The target was the KH-like domain of the GTPase Der from Chloroherpeton thalassium. The site combined a loop rich in proline and serine with a helical surface of aromatic and charged side chains, and the binder was a 114-residue nanobody.

Target sequence: MKIDTSRLNNLMLNDIKRTPPSSKSGKEIKIKYLTQLATEPPLFGLFAGNPQLIEEHYKRFLERKLREHFGFEGTPIELKFRRK

Starting nanobody: QVQLVESGGGLVQVGGSLRLSCVVSGSTISNAFMGWYRQAPGKRREMVADIESDGYAYYAGSVKGRFTISRDNAKKTSYLQMNNVKPEDTGVYYCRLHRGRAYWGQGTQVTVSS

Co-folded model of the target and the binder:
Amino acid sequence: MKIDTSRLNNLMLNDIKRTPPSSKSGKEIKIKYLTQLATEPPLFGLFAGNPQLIEEHYKRFLERKLREHFGFEGTPIELKFRRK
Amino acid sequence: QVQLVESGGGLVQVGGSLRLSCVVSGSTISNAFMGWYRQAPGKRREMVADIESDGYAYYAGSVKGRFTISRDNAKKTSYLQMNNVKPEDTGVYYCRLHRGRAYWGQGTQVTVSS
């Protein structure tokens, strides 16, 4: 139901480090941390510099990793991007 | 300095098969996403397939079940296997690499004869 924030960040930031986001122009996208904002349905906030530059294929990757780590199969997940 | 070179395009009959290759020089493709896009004359460039760094693939609905994207990180190569081709598959096919920024190849022409 509620995911531990430390566990969320440990797993997700490791995936992001291994495969960093890219922008079309090469402008840096610095993802800082994630938090869970709601549980029904699961809503996650991702805080980054230049989050508007994150392309759809990377958003799909992040959603897939969330499901892989925490088992939200068949459950709608929302991932919202926040400037920080 | 990063260069993407597509090859394998040409003329293919409706219902036939063709395999495209994209070789990357000047960069590794490990931990990067790759994709194939296509553009028909007078139309916008559209995504055909994407492959994530671990091999997970996504397809446009129009090619799902007919095309297969793959990658060989050791050879710095992505492949697009095109099976059961249709006239609407005609166009210039572009490889894309997502590594910090978008890199594009110059494209290879695929023409499906009816």

Numbering runs sequentially along each chain, not by an antibody scheme. The target's loop spanned T19 to G26, and the helical surface included H57, Y58, R60, F61, R64 and K65, with E55 nearby. All structures were predicted, and every outcome was computed from them rather than measured.

## Trial 1: G100P

The G100P variant was predicted to be a weaker binder than the starting design. In CDR3, the G100 backbone had hydrogen-bonded to target S22 and S23, whereas proline only grazed that loop. Binder R101 gained packing on target S25, but binder A102 lost its backbone bond to target K24. Proline is rigid and has no backbone NH, which probably disturbed the pairing between the loops.

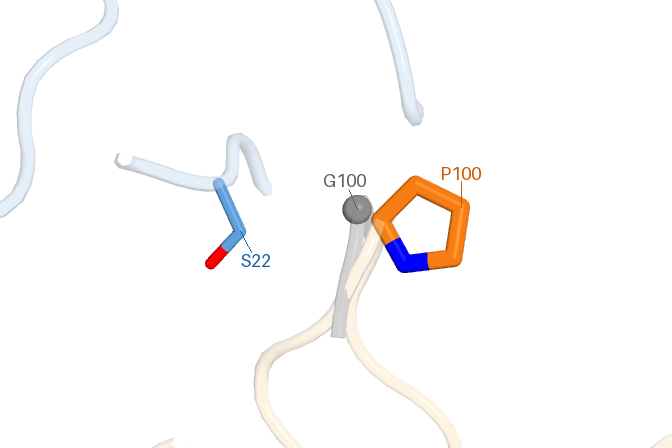
G100P beside target S22, with the old side chain gray, the new one orange and the target's residues blue. In every panel, a dashed line is a polar contact in that particular model; the text counts only contacts that most of the models share.

## Trial 2: F33L, R101A

Introduced together, F33L and R101A were a large setback for predicted binding, leaving no reliable model of the complex. F33 in CDR1 had nestled against target T19, H57, Y58 and F61, while R101 in CDR3 had only skimmed the target loop. That made F33L the likelier cause, though this trial could not separate them.

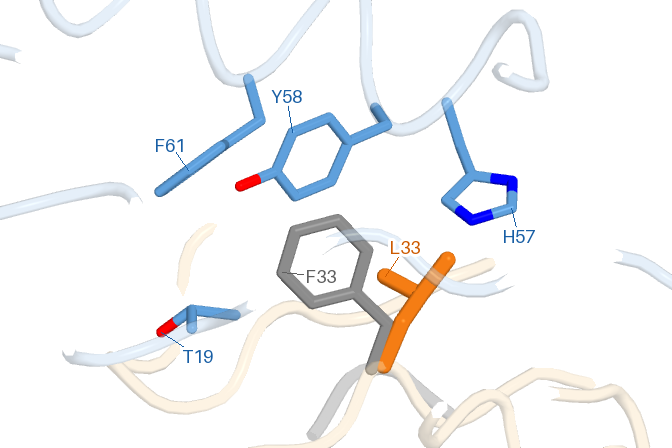
F33L overlaid on the earlier pose, with target T19, H57, Y58 and F61.

## Trial 3: N31E, R101H, A102W

As for N31E, R101H and A102W, the binder ended up binding far worse in the prediction, and could not be placed with confidence. N31 in CDR1 had rested on target R18, R101 had made little contact, and A102 in CDR3 had paired with the backbone of target S23 and K24. Tryptophan may have crowded that pairing, but it was not tested alone.

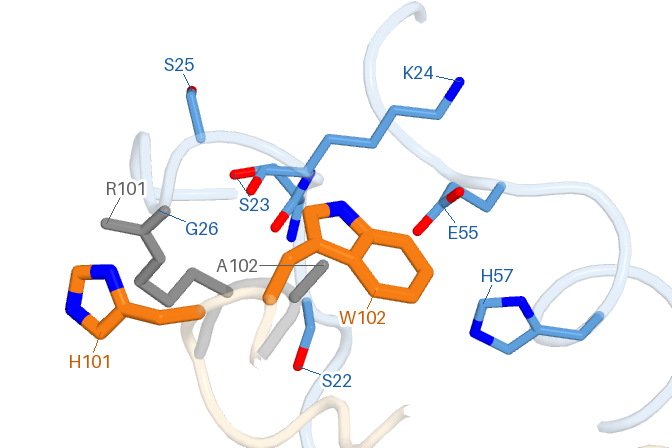
A102W and R101H overlaid on the earlier pose, with target S22 to G26, E55 and H57.

## Trial 4: Y58D, R99Q

With Y58D and R99Q, the modelled association deteriorated sharply, and no dependable pose emerged. The binder's Y58 in CDR2 had lain against target R60, while R99 in CDR3 had brushed target S22. Aspartate offered a complementary charge but gave up the broad ring surface, one possible explanation for the pair's result.

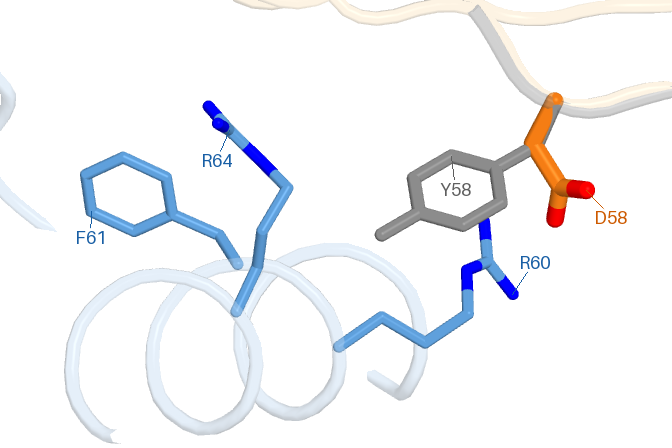
Binder Y58D overlaid on the earlier pose, with target R60, F61 and R64.

## Trial 5: Y56N

With Y56N, predicted binding held about steady. Asparagine packed against target R64 just as tyrosine had, suggesting that this CDR2 position did not need a ring. The starting sequence remained the working design.

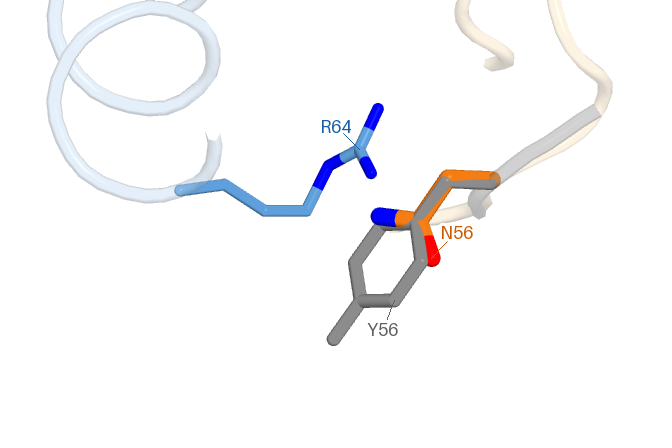
Y56N next to target R64.

## Trial 6: F33Y, Y56R

The variant with F33Y and Y56R was modelled as a far weaker binder, with no trustworthy placement. Tyrosine added a hydroxyl where F33 had packed among target T19, H57, Y58 and F61, and arginine put a positive charge where Y56 had met target R64. Burying the hydroxyl or bringing like charges together could each have been costly.

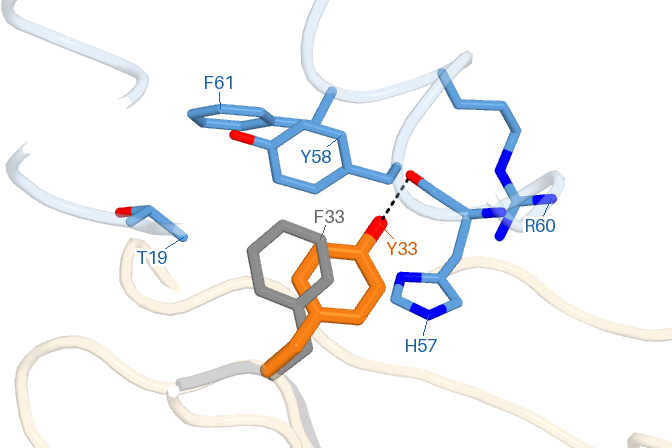
F33Y with target T19, H57, Y58, R60 and F61.

## Trial 7: F33I

Introduced alone, F33I improved predicted binding and gave a new working design. Isoleucine kept the packing on target T19, H57 and F61 but no longer reached target Y58. The binder's own Y58 gained a hydrogen bond to the backbone of target R60, while binder G100 lost its bond to target S22. A compact hydrophobic side chain apparently fitted here, though these trades did not clearly explain the gain.

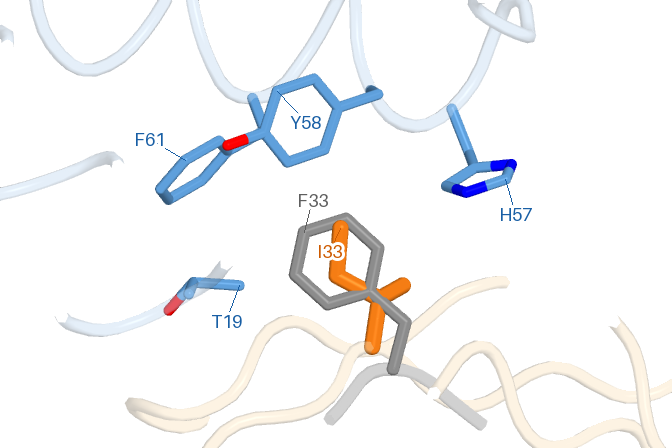
F33I with target T19, H57, Y58 and F61.

## Trial 8: A102S

As for A102S, the binder was predicted to bind much worse than the F33I design. Alanine had packed on target K24 and made backbone bonds with S23 and K24, whereas serine only grazed S22. Binder N31 and H98 gained hydrogen bonds, but in CDR2, binder S53, D54 and Y58 lost their polar links to target T19, K65 and R60, respectively. Serine can make the same backbone bonds as alanine, so its hydroxyl may have favored a different loop arrangement.

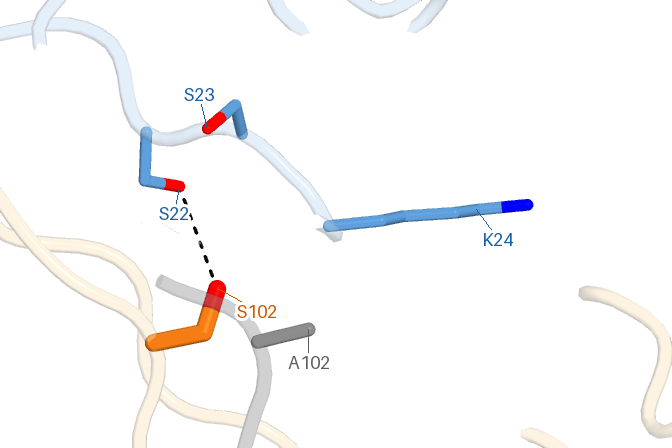
A102S with target S22, S23 and K24.

## Trial 9: I33F, H98S, G100L

With I33F, H98S and G100L, the predicted association improved, and this became the working design. The restored F33 reached target Y58 again. In CDR3, S98 gave up the histidine's packing and hydrogen bond with target H57, while L100 kept the backbone bond to target S23.

Binder D50 traded its salt bridge with target R60 for a hydrogen bond to H57, binder S53 gained packing on target T19, and binder Y58 lost its bond to the R60 backbone. The smaller residue at 98 may have let D50 approach H57, but no single mutation could be credited.

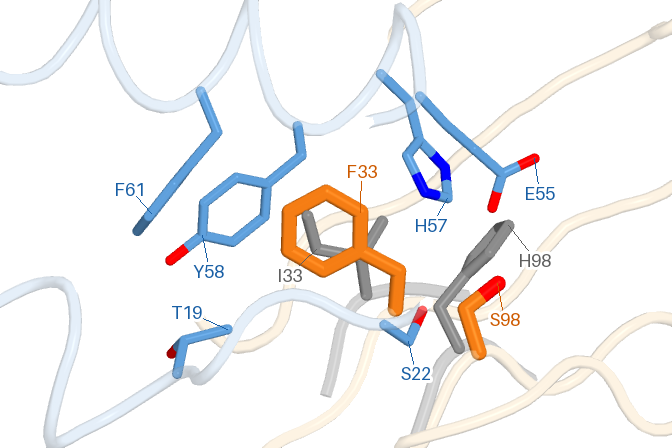
I33F and H98S with target T19, S22, E55, H57, Y58 and F61.

## Trial 10: D50H, D54N, R96M

With D50H, D54N and R96M, predicted binding weakened greatly, and the pose became uncertain. In CDR2, D50 had bonded to target H57 and D54 had formed salt bridges with target R64 and K65. In CDR3, R96 had paired with target E55. Removing these charges together probably undid the electrostatic match, though their individual importance remained unknown.

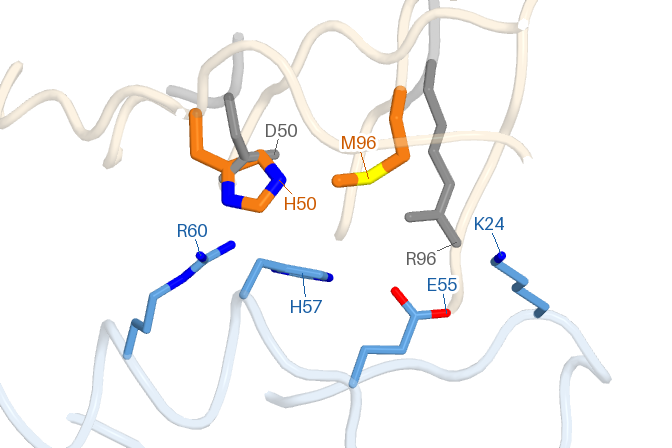
D50H and R96M with target K24, E55, H57 and R60.

## Trial 11: F33L

The F33L variant, this time with no other mutation, was predicted to be a far weaker binder. The fit of F33 against target T19, H57, Y58 and F61 gave way to no credible pose. Since isoleucine had worked in an earlier background, losing the ring was an incomplete explanation. Shape probably mattered, as leucine branches farther from the backbone than isoleucine and lacks phenylalanine's flat face.

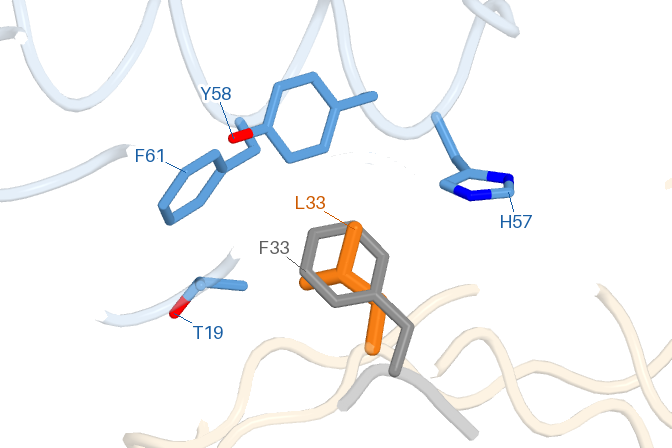
F33L with target T19, H57, Y58 and F61.

## Trial 12: E52D, S53P

Introduced into CDR2, E52D and S53P were an improvement for predicted binding, and both were carried forward. The shorter D52 kept the salt bridge to target R64 and the packing on F61. P53 gave up serine's hydrogen bond to target T19 but packed on both T19 and F61, while binder F33 lost contact with T19. Proline may have added nonpolar surface and steadied the loop, though neither mutation was tested separately.

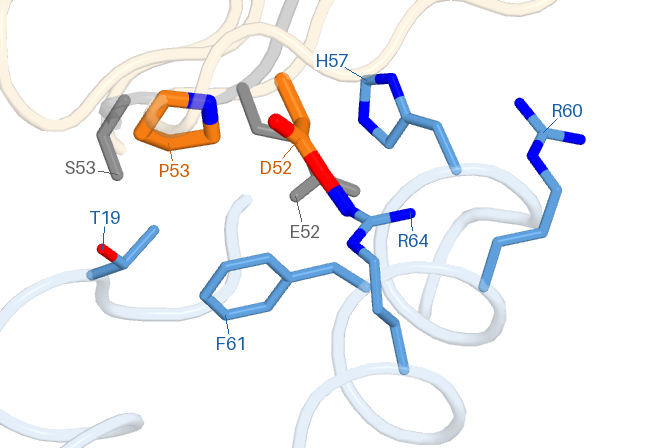
E52D and S53P with target T19, H57, R60, F61 and R64.

## Trial 13: L100A

As for L100A, the binder was expected to bind about as well as before. Leucine had packed on target P20 and bonded to the S23 backbone, while alanine kept the packing and bonded to the P20 backbone instead. Binder N31 and F33 gained contacts around target R18 and T19, but binder D52 left target F61 and binder A102 left target K24. The changes seemed to cancel, and the working design kept L100.

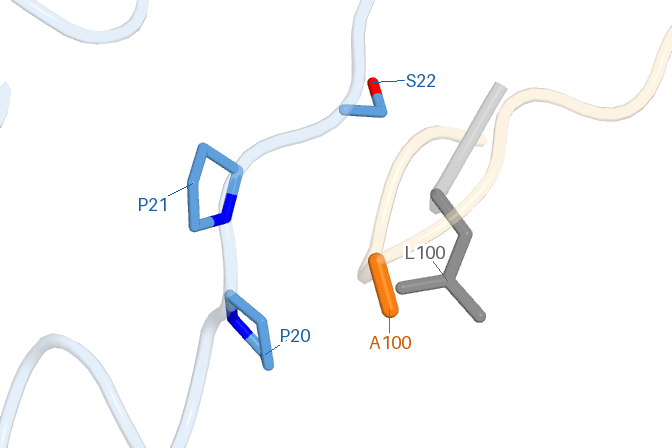
L100A with target P20, P21 and S22.

## Trial 14: D52H

With D52H, the modelled association deteriorated badly, and the binder had no convincing position on the target. Aspartate had packed on target F61 and formed a salt bridge with R64, as glutamate had before it. Histidine is bulkier and lacks the negative charge, so the result suggested that this spot favored an acid.

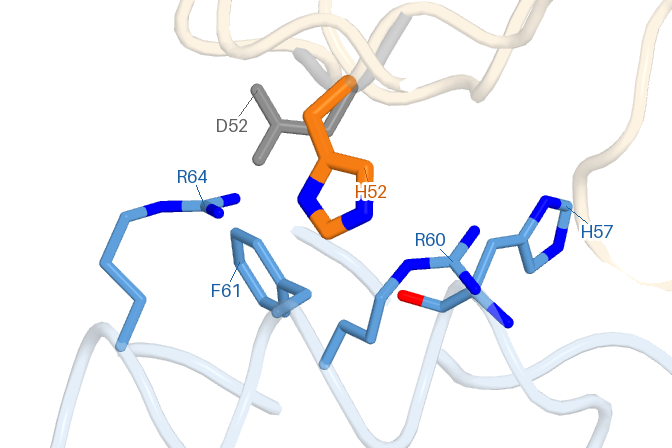
D52H overlaid on the earlier pose, with target H57, R60, F61 and R64.

## Trial 15: F33W, S98H, L100G

With F33W, S98H and L100G, predicted binding weakened greatly, and the pose shifted. W33 added target T19 to the contacts F33 had made, H98 packed on target P21 and S22 in place of serine's hydrogen bond, and G100 lost the backbone bond to target S23.

Binder Y37 and M47 gained contacts with target E55 and H57, but binder D50 came close to the like-charged E55. Binder D52 and P53 left target F61, and binder A102 lost its backbone bond to target K24. H98 and G100 had both been in the starting design, so the bulky tryptophan was a plausible but unproven cause.

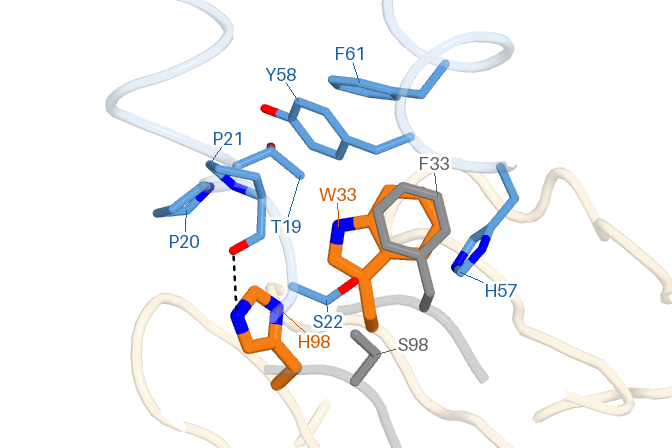
F33W and S98H with target T19 to S22, H57, Y58 and F61.

## Trial 16: F33W, D52Y, Y56H

The variant with F33W, D52Y and Y56H was predicted to be a far weaker binder, and its placement was unreliable. F33 and D52 had both packed on target F61, and D52 and Y56 had both met target R64. Larger rings at 33 and 52 may have crowded F61, and tyrosine also removed the charge that had paired with R64. The individual effects could not be separated.

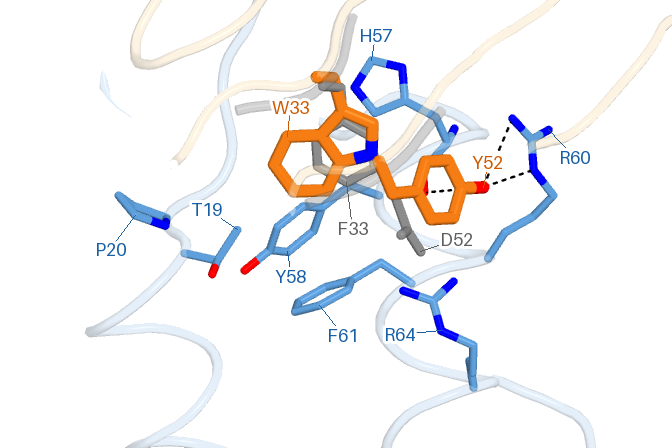
F33W and D52Y with target T19, P20, H57, Y58, R60, F61 and R64.

## What the target wanted

The best design came from trial 12 and differed from the start by E52D, S53P, H98S and G100L. It had a confidently modelled interface and far better predicted binding than the starting nanobody.

Final sequence: QVQLVESGGGLVQVGGSLRLSCVVSGSTISNAFMGWYRQAPGKRREMVADIDPDGYAYYAGSVKGRFTISRDNAKKTSYLQMNNVKPEDTGVYYCRLSRLRAYWGQGTQVTVSS

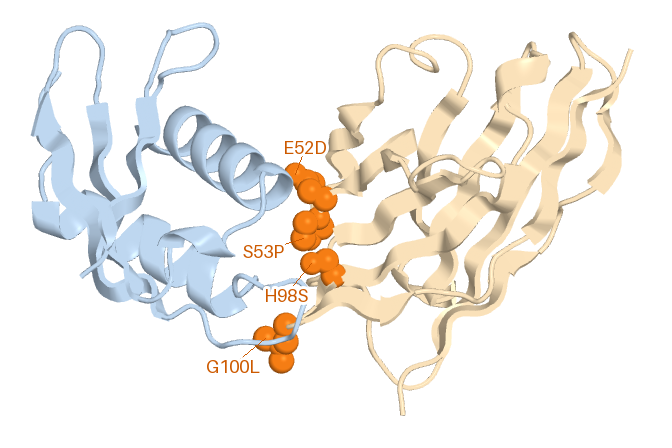
The final complex, with the target pale blue, the binder pale orange and side chains that differ from the start as orange spheres.

The predictions favored a well-fitting hydrophobic residue at binder position 33, against target H57 and F61. Phenylalanine or isoleucine served, leucine did not, and tyrosine and tryptophan appeared only in combinations that fared poorly. Beside it, they favored an acid at 52 facing target R64, with aspartate there and proline at 53 as the best pair. Around this core, the best design kept binder D50 on target H57, D54 on K65, R96 on E55 and Y58 on R60, though none was tested alone. Position 56 accepted tyrosine or asparagine.

Along the target loop, the predictions favored backbone pairing by CDR3, with alanine at 102, leucine or alanine at 100, and serine at 98 in the best combination. They argued against proline at 100, serine at 102, histidine at 52 and removing the charges at 50, 54 and 96 together.